Researcher: The starting design is a nanobody against a bacterial TIR domain-containing protein.

Target sequence: MAYRNGVYVAFNGCNTTDPTQSDIKYFNIMKAWASNGNIEFNFVNSHDKTYAVNDNSKLITLKSRLQERMRNSKSMVLIITEHSNANRGLLGWEIEQCIKTYKLPIIVAYTMCSGKLTSISSYKKYWPEKLKEFIDKDKVKTIHIPLKKELILKAINDFSVNDMPNYTITVYKESVYDELLK

Starting nanobody: QVQLVETGGGLVQAGGSLRLSCAASGRITSTLDMAWFRQAPGTEREFVALIEDDGSTEYADSVKGRFVISRDNDKNMAYLQMNSLKSEDTAIYYCGAIRSIYEADLRRPGRLRYWGQGTQVTVSS

This is the structural model for those sequences.
Amino acid sequence: MAYRNGVYVAFNGCNTTDPTQSDIKYFNIMKAWASNGNIEFNFVNSHDKTYAVNDNSKLITLKSRLQERMRNSKSMVLIITEHSNANRGLLGWEIEQCIKTYKLPIIVAYTMCSGKLTSISSYKKYWPEKLKEFIDKDKVKTIHIPLKKELILKAINDFSVNDMPNYTITVYKESVYDELLK
Amino acid sequence: QVQLVETGGGLVQAGGSLRLSCAASGRITSTLDMAWFRQAPGTEREFVALIEDDGSTEYADSVKGRFVISRDNDKNMAYLQMNSLKSEDTAIYYCGAIRSIYEADLRRPGRLRYWGQGTQVTVSS
């Protein structure tokens, strides 16, 4: 049995030439959590993805690298910012590959959620179009959490290609938050 | 990846008792919430009893006061003690489960992830 131990991390860089401060911030936070939690993250920042989209030779090379990282991953963490629904760069392709080709569950982490996430309705407006498409067609299993260390680490531990979220749209019950965030 | 196996069914006289067991095995990565359902010929699967990871229980009105659900987390077991059995309790009894991290209505069979194959309970007059 082959073991897929990595976690593929993606977020939408809205800049075509430079990462935003928020994209760089979340990249660095995830990198710090990965080293502290013994988690192998597979990611390329939004600046590198944006740059490569404008050069066919670099795009082919980047896509090959990203597919290798997806192949070695047990799940995808998709970081949702206020700009995630812009549908720019490689994010739509990344989402499609992770779902259709590699059959990954998606851990959807919201930067603007400050508390417990027990209802999704006010966060749907931030979904990238490709994510919305797959959720609407029941083609993906997702777990929705605030972008917090404790919830990221728990979701990565709870869900994988071998332990999918139970529903297309899943949230943790309130007692999980009470235990983790007290 | 979790397998559930029910045992303890059989033939019993009205007024008698049975104890059903549900053993969970396989890759159990978290505590399970567990429930019993039953289905008689010509009927839909109906809720009987549930037990959550914290020991909280709920019962269908038709069995309240007669049935007791319990669990042994160390053995990954759930039990249904059925007392004062009636002929209308005759059915196939199914154990269902889901990881206790989810917000879910355990009284609805479509919300449960794992199911056993069922065990027959027959109550004779």
């Amino acid at each position: 049995m082959a073991y897929r131990n990595g976690v593929y991390v993606a977020f939408n860089g809205c800049n075509t030439t430079d990462p935003t401060q928020s994209d760089i911030k979340y990249f660095n936070i995830m990198k710090a959590w990965a080293s502290n939690g013994n988690i192998e993250f597979n990611f390329v920042n939004s600046h590198d993805k944006t740059y490569a989209v404008n050069d066919n030779s670099k795009l082919i090379t980047l896509k090959s690298r990203l597919q290798e990282r997806m192949r070695n991953s047990k799940s995808m963490v998709l970081i949702i910012t206020e700009h995630s629904n812009a549908n720019r760069g490689l994010l739509g392709w990344e989402i499609e590959q992770c779902i259709k080709t590699y059959k990954l569950p998606i851990i959807v982490a919201y930067t603007m959620c400050s508390g417990k996430l027990t209802s999704i309705s006010s966060y749907k407006k931030y979904w990238p179009e490709k994510l919305k498409e797959f959720i609407d067609k029941d083609k993906v299993k997702t777990i929705h959490i605030p972008l917090k260390k404790e919830l990221i680490l728990k979701a990565i531990n709870d869900f994988s290609v071998n332990d999918m979220p139970n529903y297309t749209i899943t949230v943790y019950k309130e007692s999980v938050y009470d235990e983790l965030l007290k | 990846q979790v397998q559930l196996v029910e045992t303890g069914g059989g033939l019993v006289q009205a007024g008698g008792s049975l104890r059903l067991s549900c053993a969970a095995s396989g890759r159990i990565t978290s505590t399970l919430d567990m429930a019993w359902f039953r289905q008689a010929p010509g009927t839909e699967r109906e809720f009987v009893a549930l037990i959550e990871d914290d020991g909280s229980t709920e019962y269908a009105d038709s069995v309240k006061g007669r049935f007791v659900i319990s669990r042994d987390n160390d053995k990954n077991m759930a039990y249904l003690q059925m007392n004062s059995l009636k002929s209308e309790d005759t059915a196939i009894y199914y154990c269902g489960a889901i990881r206790s991290i989810y917000e879910a209505d355990l009284r609805r069979p479509g919300r449960l992830r794992y199911w056993g194959q069922g065990t027959q309970v027959t109550v004779s007059s």

How does it sit?

Modeller: The structures and outcomes discussed here are a structural model's predictions, plausible but untested by measurement. Numbering is sequential along each chain, not an antibody scheme; every residue named above 125 is the target's, and the rest are the binder's.

CDR3 supplies most of the interface. Its I101 rests against target D158, F159, Y172 and V176, while Y102 lies along the target loop containing P165, N166, Y167 and T170. From CDR1 and CDR2, D33, E52 and D53 form salt bridges with target K173, and R27 forms one with D163.

Researcher: Each trial is compared with the best design so far, the parent. What does I98L+R113Q do?

Modeller: It ranks higher and becomes the parent. Both original CDR3 residues lean on target N166. Glutamine keeps that contact without the positive charge, while leucine only grazes N166 and Y167. Binder E52 also loses its salt bridge, so the contacts offer no clear reason for the gain.

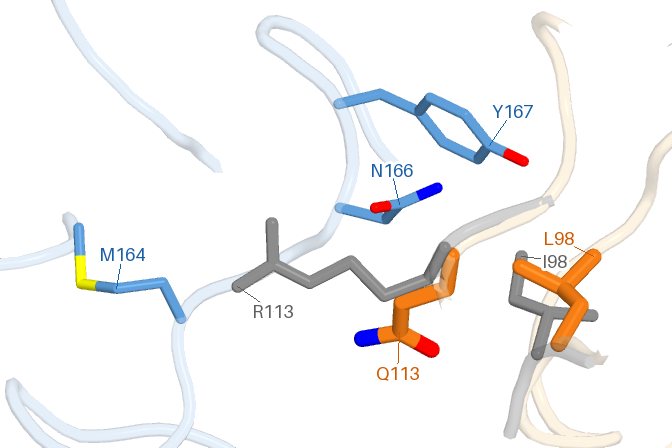
I98L+R113Q near target M164, N166 and Y167, with old side chains gray, new ones orange and target residues blue. These views use one predicted model apiece and draw its polar contacts as dashes; the text follows the consensus of the predictions, so the two can differ.

Researcher: And L98A+L112H?

Modeller: Computed binding goes down sharply, so the parent stays. Both CDR3 leucines brush target N166, and L98 also Y167, whereas neither replacement holds a lasting contact. New contacts form elsewhere, with V171 and Y167. Perhaps one or both leucines support the shape of CDR3 itself.

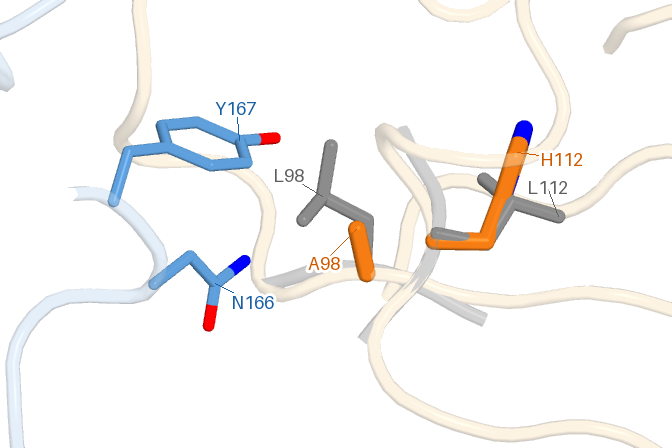
L98A+L112H beside target N166 and Y167.

Researcher: What about R111K+L112I?

Modeller: The pair is predicted to be harmless but no help, and is not kept. These conservative replacements preserve the contacts: residue 111 lies against target Y167 and hydrogen-bonds to it through the binder backbone, while 112 skims N166.

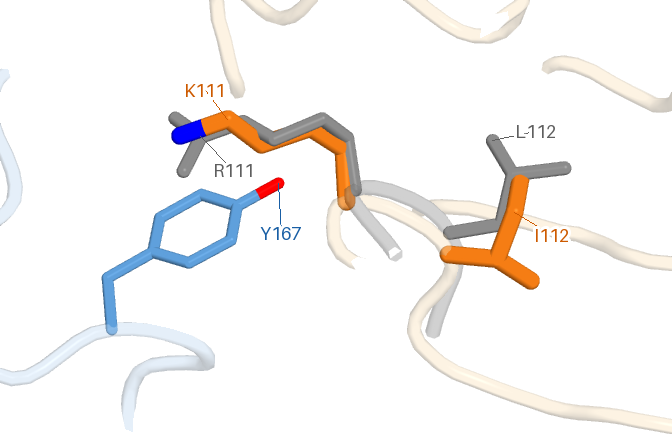
R111K+L112I with target Y167.

Researcher: How does I101D+R111Q fare?

Modeller: It is far superior by the score, and both replacements carry forward. Aspartate gives up isoleucine's packing on target D158, F159 and V176, keeps Y172 and the backbone hydrogen bond with K173, and gains a salt bridge with K154. Binder R99 now pairs with target D158. Two opposite charges thus face two opposite charges, which may outweigh each also having a like charge nearby. Q111 stays against Y167 but loses the backbone hydrogen bond. The trial cannot divide the credit between the replacements.

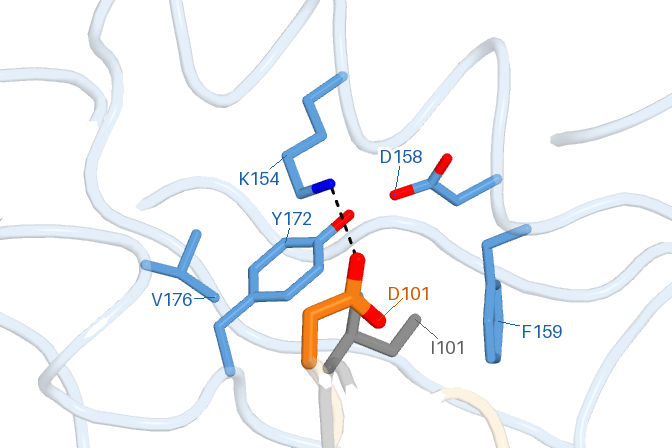
I101D among target K154, D158, F159, Y172 and V176.

Researcher: What comes of R99H+E103D?

Modeller: It ranks about level, leaving the parent in place. Histidine loses the salt bridge with target D158 and finds no steady partner, suggesting that bridge is dispensable. Further along CDR3, the shorter acid at 103 retains the backbone hydrogen bond with V171 and the packing against V171 and K173.

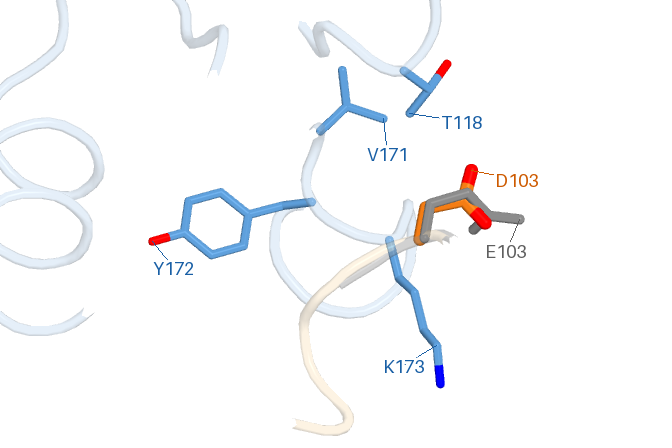
E103D beside target V171, Y172 and K173.

Researcher: And R99G+D101A+L112P?

Modeller: This ranks far lower and is dropped. The variant cannot be placed reliably, so its contacts are unknown. Glycine and alanine cannot make the parent's salt bridges with target D158 and K154. Proline may also distort CDR3 where the L112 backbone now bonds to N166.

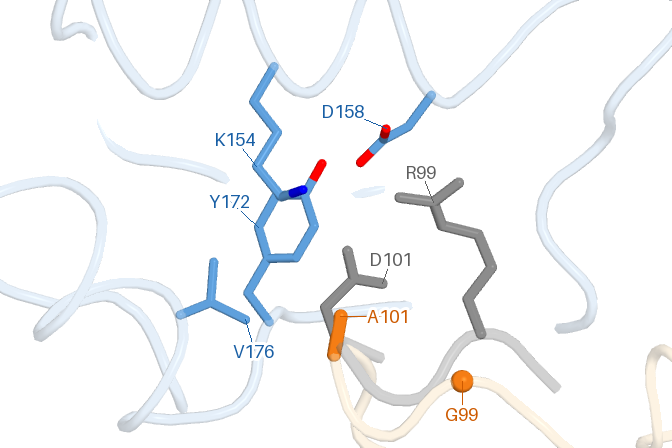
D101A+R99G near target K154, D158, Y172 and V176.

Researcher: What does R99L+Y114D do?

Modeller: It is predicted to be very harmful and is not kept; its position on the target is uncertain. In the parent, Y114, at the end of CDR3, lies against target D163 and hydrogen-bonds to it, so aspartate would put acid beside acid. That seems a likelier cause than losing R99's salt bridge, a loss tolerated earlier, though neither replacement is isolated.

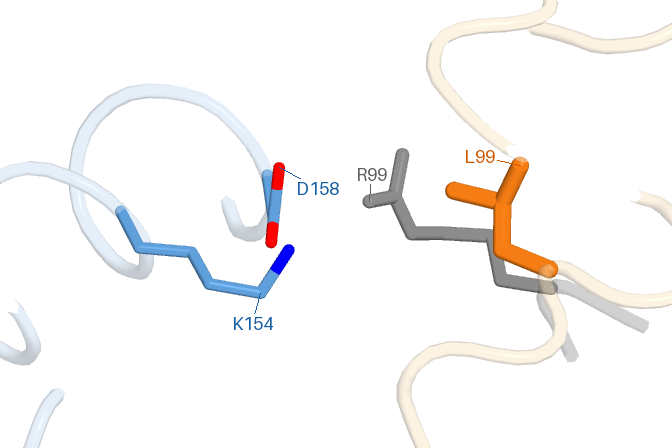
R99L laid onto the parent's pose, with target K154 and D158.

Researcher: How about L98V+D101K+Q113A?

Modeller: It is far inferior by the score, and the parent stands. No trustworthy arrangement emerges. Lysine at 101 would plausibly repel target K154. Alanine cannot supply the hydrogen bond that Q113 now makes to D163, and offers less to pack against M164 and P165. Valine shortens a residue that only lightly meets P165 and Y167.

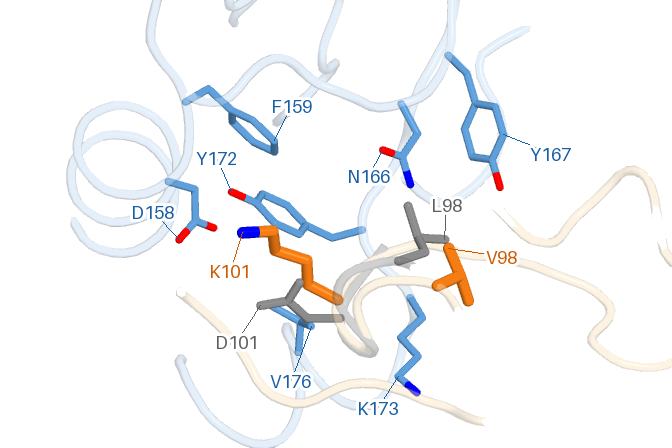
D101K+L98V with target D158, F159, N166, Y167 and Y172.

Researcher: What happens with Y102L+Y114R?

Modeller: Computed binding goes down a long way, so neither is kept. Leucine still meets target T170 and Y172, but trades P165 for F159 and lacks the hydroxyl that bonds to the D158 backbone. Arginine, despite its complementary charge, hardly reaches D163, which Y114 holds closely. Binder R27 gains contacts, but L112 and Q113 lose some along the target loop, suggesting a poorer fit there.

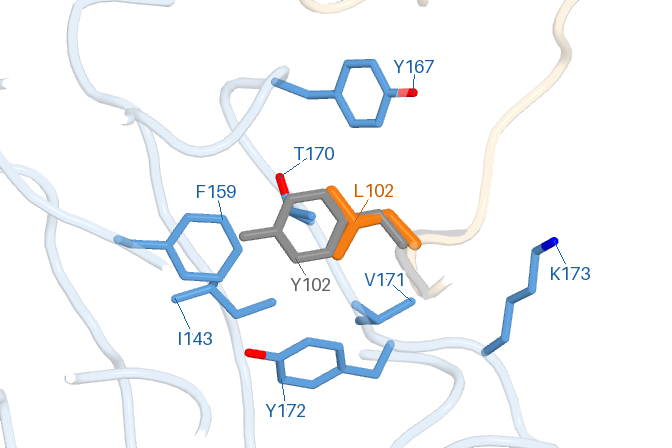
Y102L among target I143, F159, Y167, T170 and Y172.

Researcher: And D101Y+Y102R?

Modeller: The variant ranks much lower and is set aside, with no dependable placement to inspect. Tyrosine removes the charge that pairs with target K154, while arginine brings a charge where a ring lies against P165, T170 and Y172. Either could be responsible.

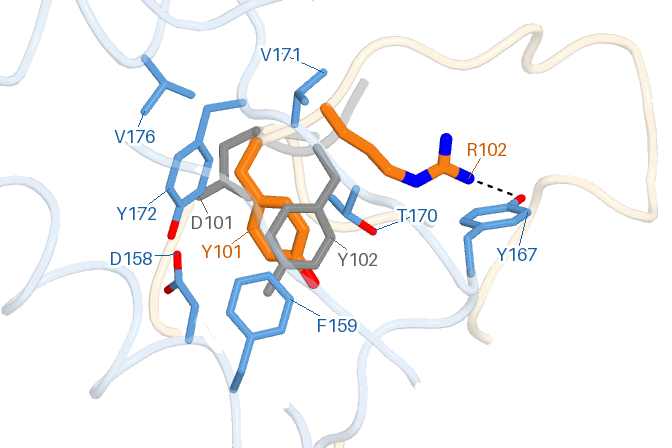
D101Y+Y102R near target D158, F159, T170, Y172 and V176.

Researcher: What about D101E+Y102L+G110S?

Modeller: It is inferior by the score, so the parent remains. Glutamate preserves the salt bridge with target K154, and serine, like glycine, just skims N166 and Y167. Leucine again loses P165 and the D158 hydrogen bond, and binder Q113 lets go of D163 and M164. The loss is milder than with Y102L+Y114R, possibly because Y114 remains.

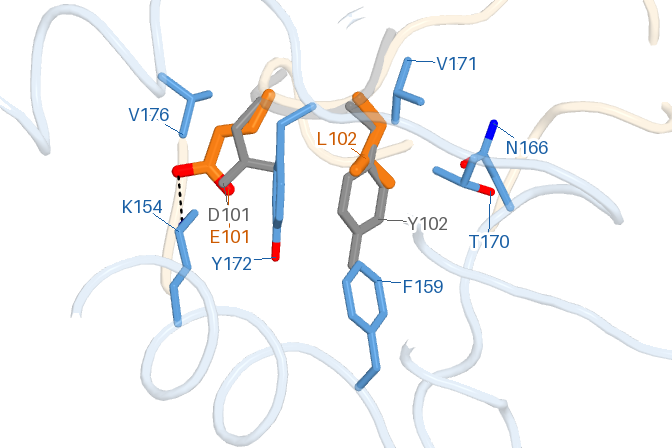
D101E+Y102L with target K154, F159, N166, T170, Y172 and V176.

Researcher: How does R99Y+Y102E do?

Modeller: It is predicted to be strongly harmful and is discarded. With no reliable complex, the explanation rests on the parent: R99's pairing with target D158 would go, and glutamate seems poorly suited to the largely uncharged surface under Y102's ring.

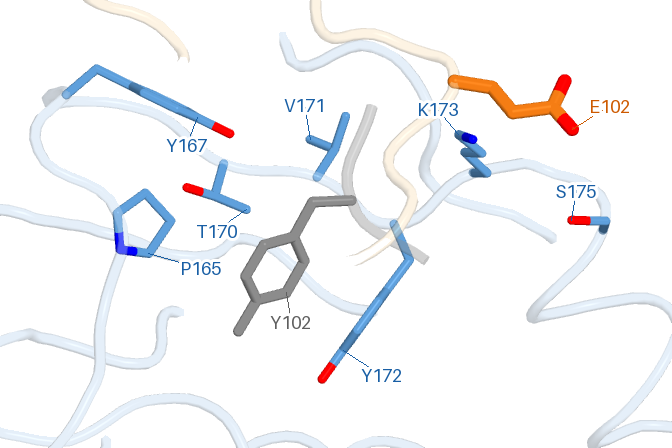
Y102E laid onto the parent's pose, near target P165, Y167, T170 and Y172.

Researcher: And I28T+L98I+E103V?

Modeller: Computed binding goes up, making this the parent. Restored isoleucine at 98 settles against target Y167, which leucine only grazes. V103 keeps glutamate's contacts with V171 and K173 and adds a backbone hydrogen bond to Y167, so an acid appears unnecessary there. Residue 28, in CDR1, has no stable target contact before or after. The gain belongs to the set, and comes although Y102 and L112 lose their hydrogen bonds to D158 and N166.

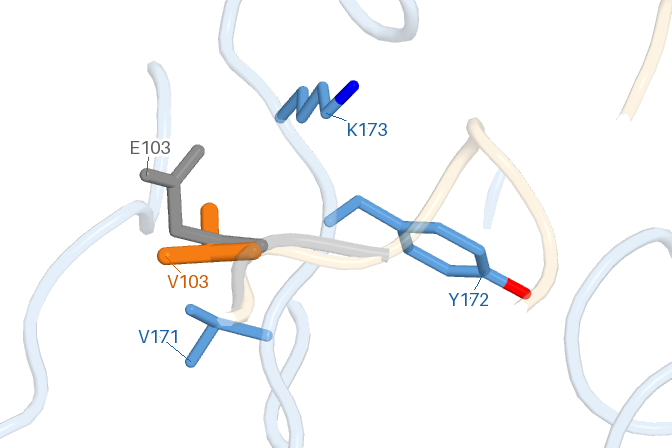
E103V beside target V171, Y172 and K173.

Researcher: What comes of I98M+Y102T+Q113F?

Modeller: It ranks far lower and is not adopted. Methionine keeps target Y167 and adds N166. However, where Y102 spans I143, P165, T170 and Y172, the small threonine reaches only T170 and Y172. Phenylalanine at 113 shifts from M164 and P165 to N166, and both it and Y114 lose their hydrogen bonds to D163. Either set of losses could matter.

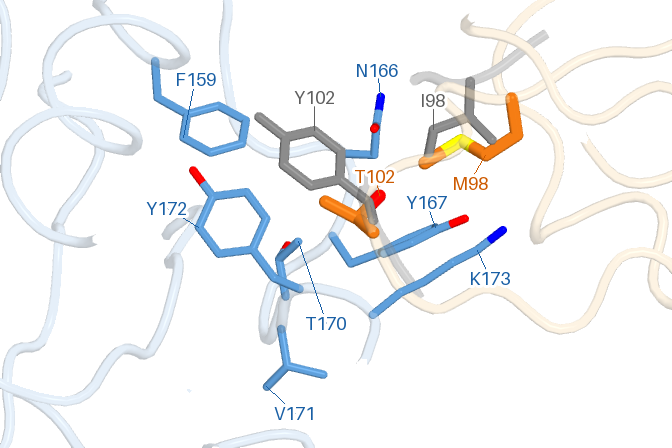
Y102T+I98M with target F159, N166, Y167, T170 and Y172.

Researcher: What does Q111F+Q113Y do?

Modeller: It is much inferior by the score, and the parent is retained. Phenylalanine rests on target Y167 as glutamine does. Tyrosine keeps M164 and P165 and adds N166, but exchanges the D163 hydrogen bond for one to the M164 backbone. Elsewhere, D101 loses packing with K154, Y102 with P165, and V103 its bond to Y167, so the bulkier rings may unsettle the rest of CDR3.

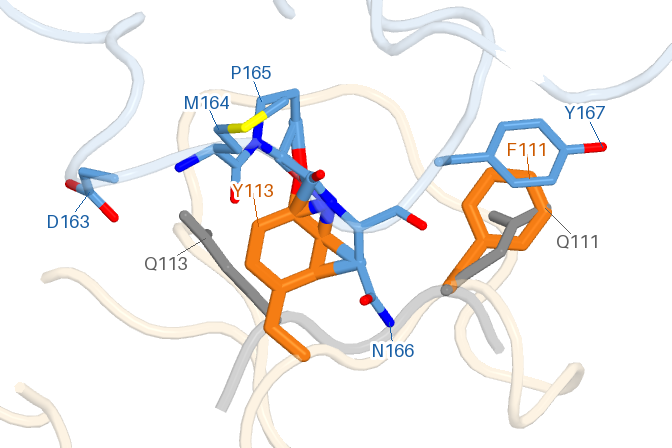
Q111F+Q113Y along target D163, M164, P165, N166 and Y167.

Researcher: Which design is best overall?

Modeller: The one carrying I28T+I101D+E103V+R111Q+R113Q, with position 98 back at isoleucine. It ranks far higher than the start, and its interface is predicted with confidence.

Final sequence: QVQLVETGGGLVQAGGSLRLSCAASGRTTSTLDMAWFRQAPGTEREFVALIEDDGSTEYADSVKGRFVISRDNDKNMAYLQMNSLKSEDTAIYYCGAIRSDYVADLRRPGQLQYWGQGTQVTVSS

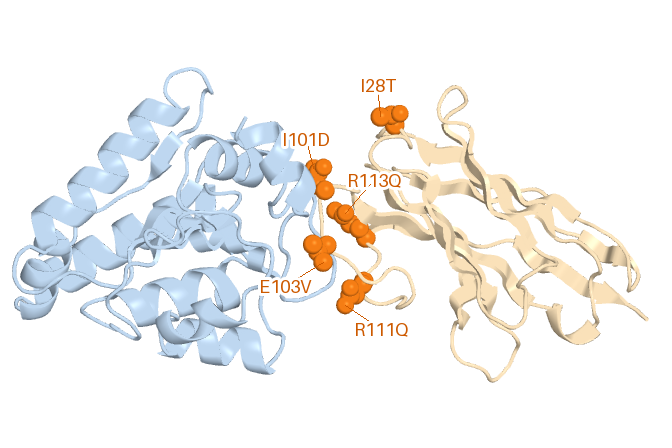
The final complex, with the target pale blue, the binder pale orange and side chains differing from the start as orange spheres.

Researcher: What does this target want from a binder?

Modeller: The predictions favor a CDR3 with an acid at 101 facing target K154, and tyrosine at 102 spread over I143, P165, T170 and Y172. They favor glutamine at 113 and tyrosine at 114 as hydrogen-bond partners for D163, with isoleucine at 98 and glutamine at 111 against Y167. The binder backbone at 100, 101 and 103 fastens onto K173 and V171, and D33 keeps a salt bridge with K173. Position 103 accepts valine or an acid.

Because replacements always come in groups, these preferences are inferences. The predictions argue against removing or reversing the charge at 101, putting smaller or charged residues at 102, rings or alanine at 113, charges at 114, or histidine or proline at 112.